User: What surface does this nanobody cover on its target, a NIL domain-containing protein from Zeaxanthinibacter?

Target: MKVLAHVKDFSSISDKMKIQRNLSKIMNVRILDSDLHTQALTILCGNEFALEQAIRELDRIGLPATFQVLNGQKRSSERSPQPVI

Starting nanobody: QVQLQESGGGLVQPGGSLRLSCAASGLPFSLLIMGWFRQAPGKEREFVAMILLGGSTTDYADSVKGRFTISRDNGKNTVYLQMDSLKPEDTAVYYCAASTIYTPRRRRPESYDSWGQGTQVTVSS

Advisor: It covers one side of a helix and a neighbouring strand. All structures and binding changes described here are computed predictions, not experimental observations.

The binder's CDR2 loop surrounds target Glu52 on the helix, with backbone hydrogen bonds from Gly54 through Thr57. In CDR3, Tyr102 pairs its backbone with target Phe67, Pro104 rests on target Pro64 and Ala65, and Arg106 forms a salt bridge with target Asp59.

User: What happens with L52V and S56R?

Advisor: Predicted binding is weaker than at the start. Binder Leu52 originally lies against target Glu52 while Ser56 hydrogen-bonds to it. The variant has no reliable placement, and neither replacement can be blamed alone.

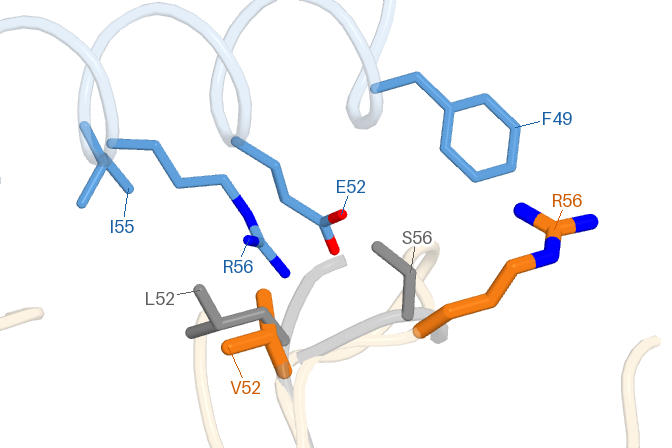
L52V and S56R near target Phe49, Glu52, Ile55 and Arg56, with old side chains gray, new ones orange and target residues blue. Here and below, any dashes link polar atoms that lie close in one sampled model; the text counts only contacts that most of the models share.

User: And G55L, S56Q, T57H and P104R?

Advisor: This design comes out far behind the start in the prediction. It alters three binder residues that hydrogen-bond to target Glu52, plus the proline against target Pro64 and Ala65. Larger side chains may crowd the loop, though the new arrangement is uncertain.

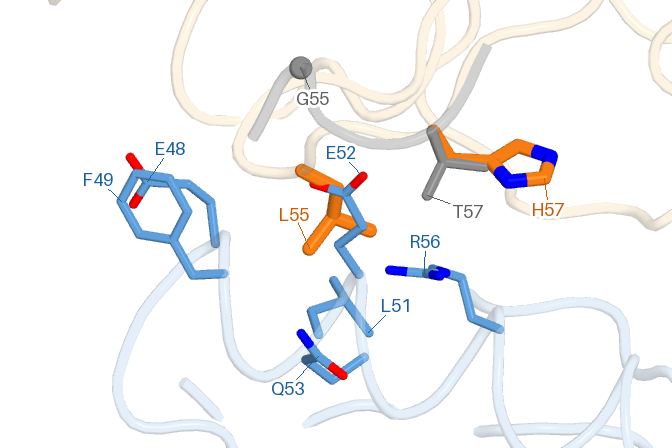
T57H and G55L overlaid on the earlier pose, near target Phe49, Glu52 and Arg56.

User: What about R106G?

Advisor: It is predicted to be harmful. Glycine cannot keep the salt bridge to target Asp59 and may also loosen CDR3. Without a dependable structure, those explanations cannot be separated.

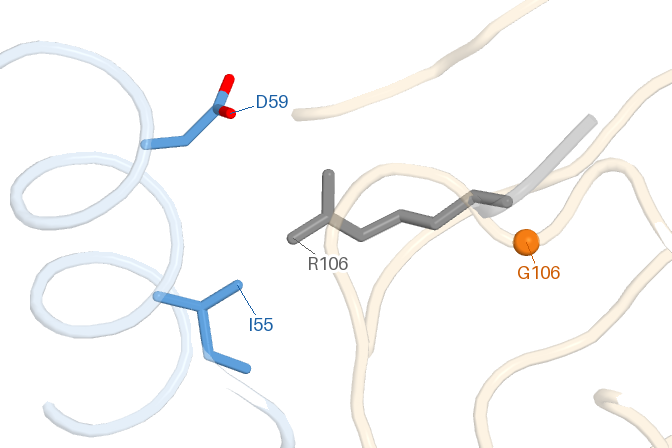
R106G beside target Ile55 and Asp59.

User: How does G55E fare?

Advisor: Predicted binding is much weaker, so the starting design remains the current lead. Binder Gly55 holds target Glu52 through its backbone. The new contacts are unclear, but this turn may need glycine's flexibility, and negative charge could be unwelcome in a loop surrounding a glutamate.

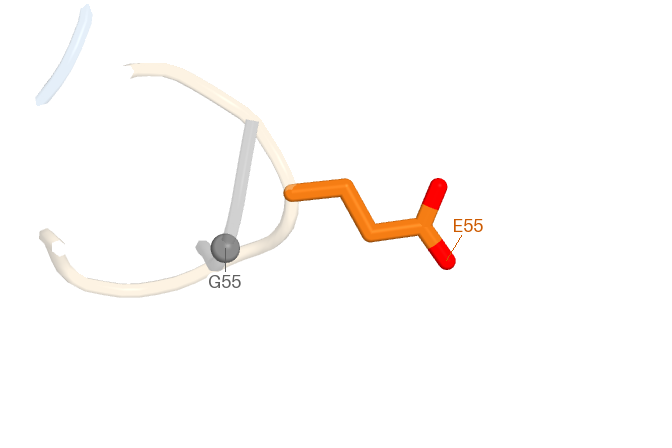
G55E overlaid on the earlier pose, with no target residue near enough to draw.

User: What do S56R and R106Q do together?

Advisor: They come out ahead in the prediction, and this design becomes the current lead. Binder Arg56 gives up serine's side-chain hydrogen bond to target Glu52, keeps the backbone one, and lies against target Phe49. Binder Gln106 loses the salt bridge, which is evidently dispensable here.

The nanobody shifts: its Ile101 meets target Gln68, while its Ser30 leaves target Glu48 and its Tyr102 leaves target Leu51. Arginine often sits well on aromatic rings, which could explain the gain, but neither replacement is tested alone.

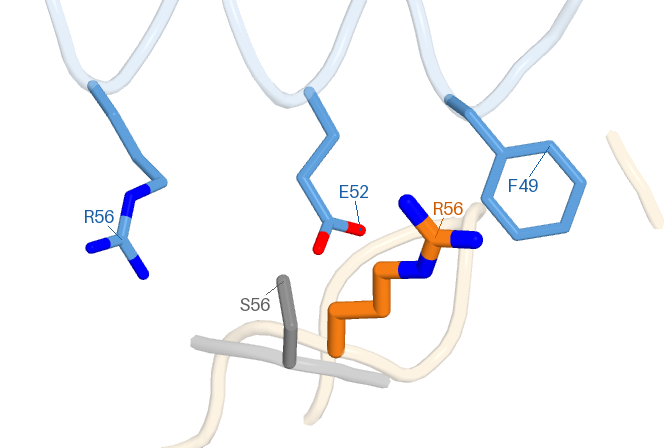
S56R with target Phe49, Glu52 and Arg56.

User: Building on that, what about G54D and Y102F?

Advisor: The pair is predicted to be very harmful. In the current lead, Gly54 binds target Glu52 through its backbone, and Tyr102 hydrogen-bonds to target Asp59. Aspartate might repel Glu52, while phenylalanine lacks tyrosine's hydroxyl. No trustworthy structure distinguishes these possibilities.

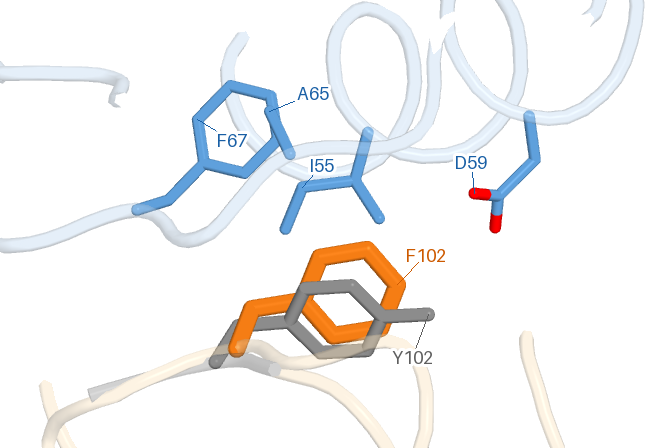
Y102F overlaid on the earlier pose, among target Ile55, Asp59, Ala65 and Phe67.

User: And L31E, G54F, T100S and P104E?

Advisor: Predicted binding is far weaker, with no clear docking position. Binder Leu31, against target Met1, Val69 and Gly72, and binder Pro104 both occupy largely nonpolar sites that probably suit glutamate poorly. Phenylalanine may also crowd the turn around target Glu52. Binder Thr100 only grazes the strand beforehand.

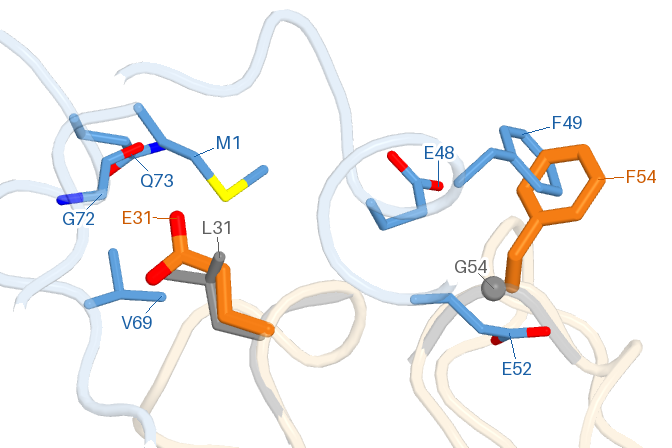
G54F and L31E overlaid on the earlier pose, near target Met1, Phe49, Glu52 and Val69.

User: What does L53P do?

Advisor: It comes out behind in the prediction. Binder Leu53 nestles against target Leu51, whereas proline merely brushes target Glu48. Losing that hydrophobic contact is a likely cost, and proline may also constrain the loop.

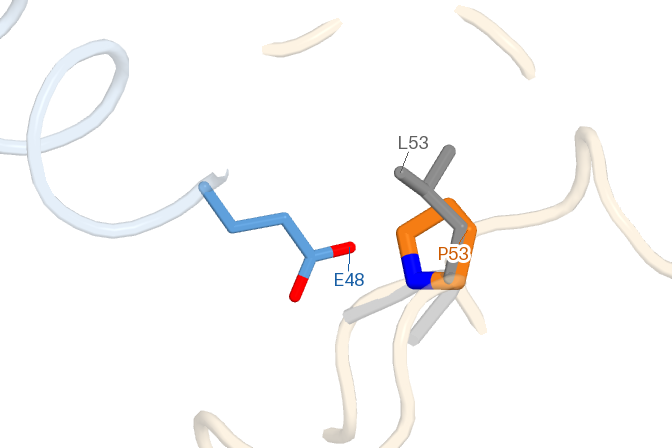
L53P near target Glu48, with the old binder overlaid on the new pose.

User: How about L53H, G54D, T57R and P104V?

Advisor: This design falls far behind in the prediction and cannot be placed reliably. The replaced residues touch target Leu51, Glu52, Arg56, Pro64 and Ala65, so both halves of the interface are affected. Binder Asp54 near target Glu52, and binder Arg57 near target Arg56, could each bring like charges together.

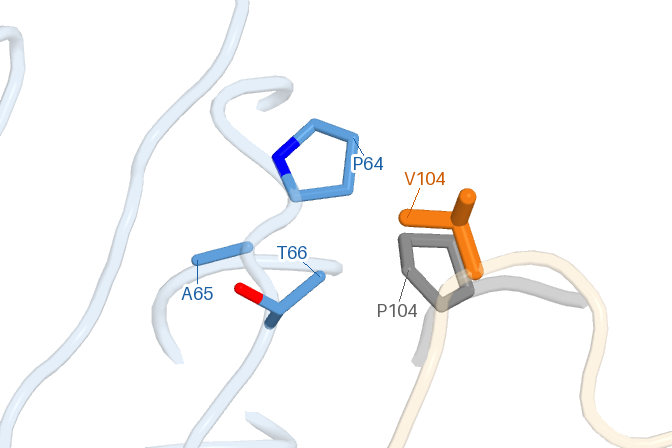
P104V overlaid on the earlier pose, beside target Pro64, Ala65 and Thr66.

User: What follows from P28L, G55S, T57V and I101P?

Advisor: Much weaker predicted binding. Valine lacks the hydroxyl that binder Thr57 offers target Glu52, and serine may strain the Gly55 turn. Proline could disturb binder Ile101's contact with target Gln68, while binder Pro28 has no lasting contact to lose. The variant's geometry is uncertain, so the cause stays open.

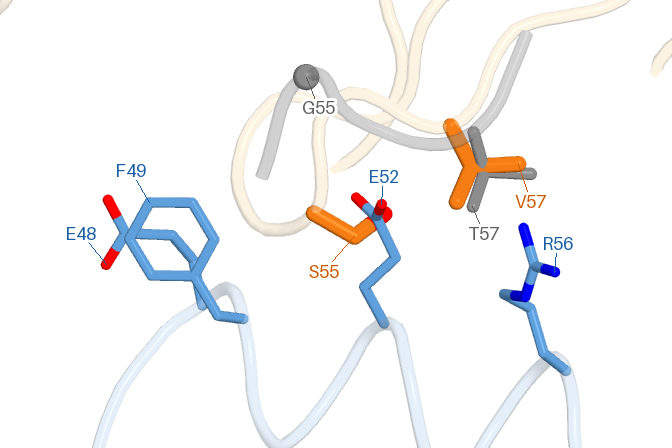
T57V and G55S overlaid on the earlier pose, near target Glu48, Phe49, Glu52 and Arg56.

User: And L53Y?

Advisor: It is predicted to be helpful and joins the current lead. Binder Tyr53 keeps leucine's contact with target Leu51 and also reaches target Glu48 and Ile55. The broad aromatic ring probably covers this hydrophobic part of the helix more fully.

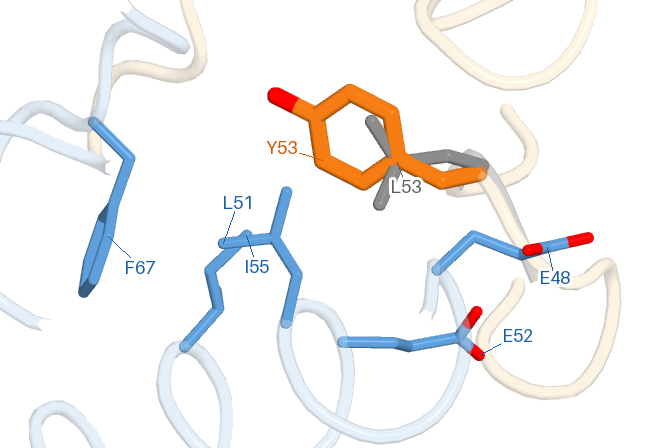
L53Y among target Glu48, Leu51, Glu52, Ile55 and Phe67.

User: What does T103V change?

Advisor: Predicted binding is about the same, so the current lead keeps Thr103. These similarly shaped side chains both rest on target Thr66, suggesting that the binder's hydroxyl adds little.

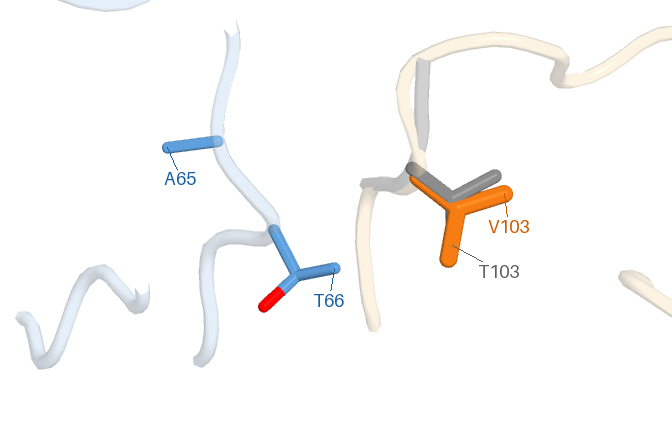
T103V beside target Ala65 and Thr66.

User: What about P28D, G54A, R105G and S111D?

Advisor: Predicted binding is stronger, and all four enter the current lead. Binder Ala54 preserves the backbone bond to target Glu52 while fitting against target Glu48, Phe49 and Glu52. Contact with target Thr66 passes from binder Thr103 to Pro104.

The other three positions have no persistent target contact before or after. Alanine's methyl plausibly fills a small gap, but the design also becomes more negative, and no replacement can take sole credit.

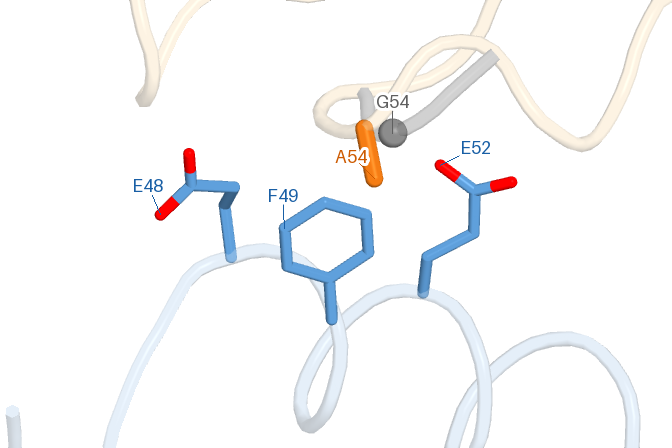
G54A beside target Glu48, Phe49 and Glu52.

User: How do T57D and Y102L fare?

Advisor: They are predicted to be severely harmful, leaving no convincing bound arrangement. Binder Thr57 hydrogen-bonds to target Glu52 and Arg56; aspartate might suit that arginine but repel the glutamate. Leucine also removes the binder's aromatic ring from target Ile55 and Phe67. Either change could matter.

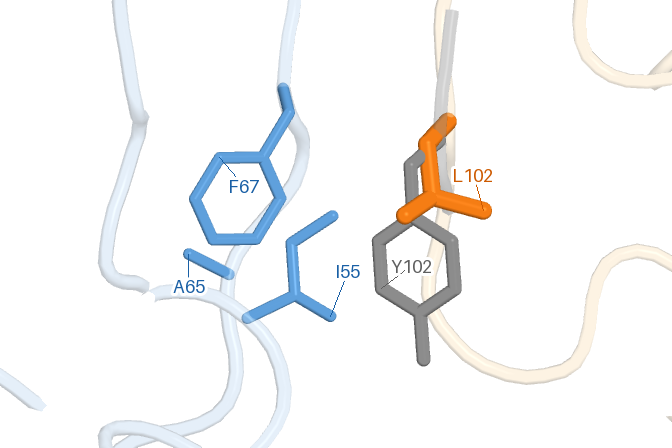
Y102L near target Ile55, Ala65 and Phe67.

User: And L52F?

Advisor: It comes out far behind in the prediction. Like leucine, binder Phe52 touches target Glu52 and Ile55. However, binder Tyr53 loses a backbone hydrogen bond to Glu52, and binder Ala54 stops packing against it. The larger ring may nudge the loop out of place.

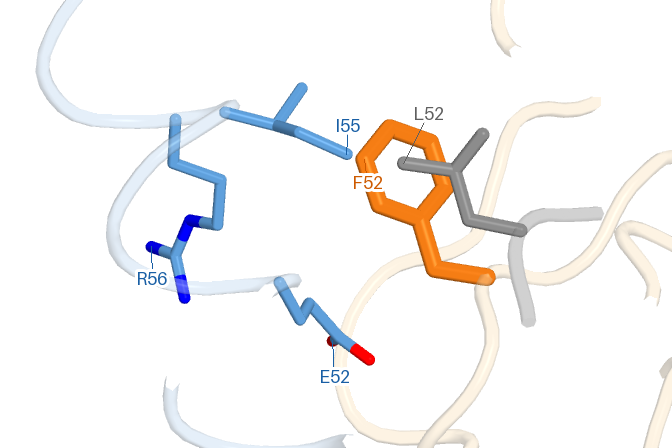
L52F beside target Glu52, Ile55 and Arg56.

User: What happens with Y53R?

Advisor: Predicted binding is much weaker. Binder Tyr53's contacts with target Leu51 and Ile55, and its backbone bond to target Glu52, give way to contact with target Glu48. The nanobody shifts, and its Leu31 leaves target Met1. A charged side chain seems a poor substitute on this hydrophobic patch.

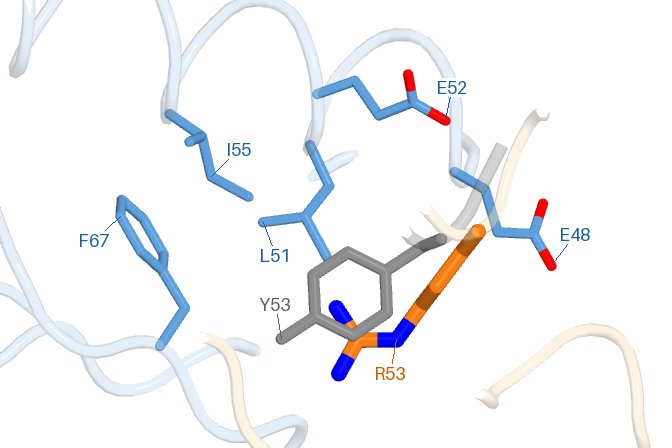
Y53R among target Glu48, Leu51, Glu52, Ile55 and Phe67.

User: And T103S?

Advisor: It is predicted to be harmless but no improvement, so Thr103 stays. Both side chains only skim target Thr66, consistent with a tolerant position. Binder Ala54 loses its packing against target Glu52 without evident cost.

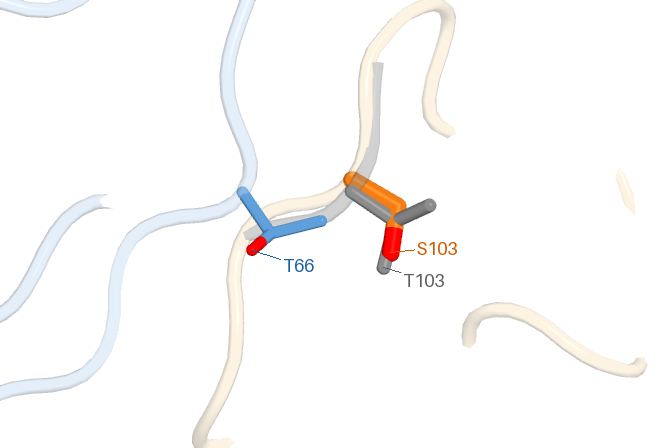
T103S beside target Thr66.

User: Which design is best overall?

Advisor: The one carrying P28D, L53Y, G54A, S56R, R105G, R106Q and S111D. It comes out far ahead of the start in the prediction, with a confidently modelled interface.

Final sequence: QVQLQESGGGLVQPGGSLRLSCAASGLDFSLLIMGWFRQAPGKEREFVAMILYAGRTTDYADSVKGRFTISRDNGKNTVYLQMDSLKPEDTAVYYCAASTIYTPGQRRPEDYDSWGQGTQVTVSS

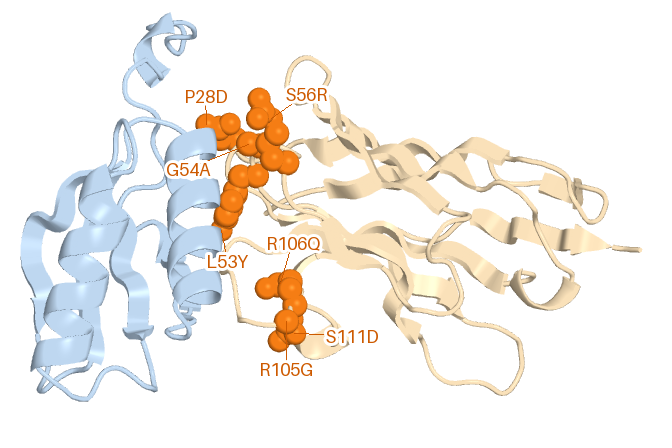
The final complex, with the target pale blue, the binder pale orange and side chains differing from the start as orange spheres.

User: What does this target want from a binder?

Advisor: The predictions favor a CDR2 backbone wrapped around target Glu52, using binder positions 53 to 57, numbered sequentially rather than by an antibody scheme. The preferred loop has leucine at 52, an aromatic Tyr53 over target Leu51 and Ile55, a small residue at 54, glycine at 55, arginine at 56 against target Phe49, and Thr57's hydroxyl.

Along the strand, they favor keeping binder Tyr102 against target Phe67, flanked by nonpolar Ile101 and Pro104, with binder Leu31 on target Met1, although these positions are only changed in combinations. Binder position 103 tolerates valine or serine, and the salt bridge to target Asp59 is not essential.

The predictions argue against phenylalanine at binder position 52, proline or arginine at 53, and glutamate at 55. Less directly, they discourage bulky or acidic residues at 54 and replacing Thr57.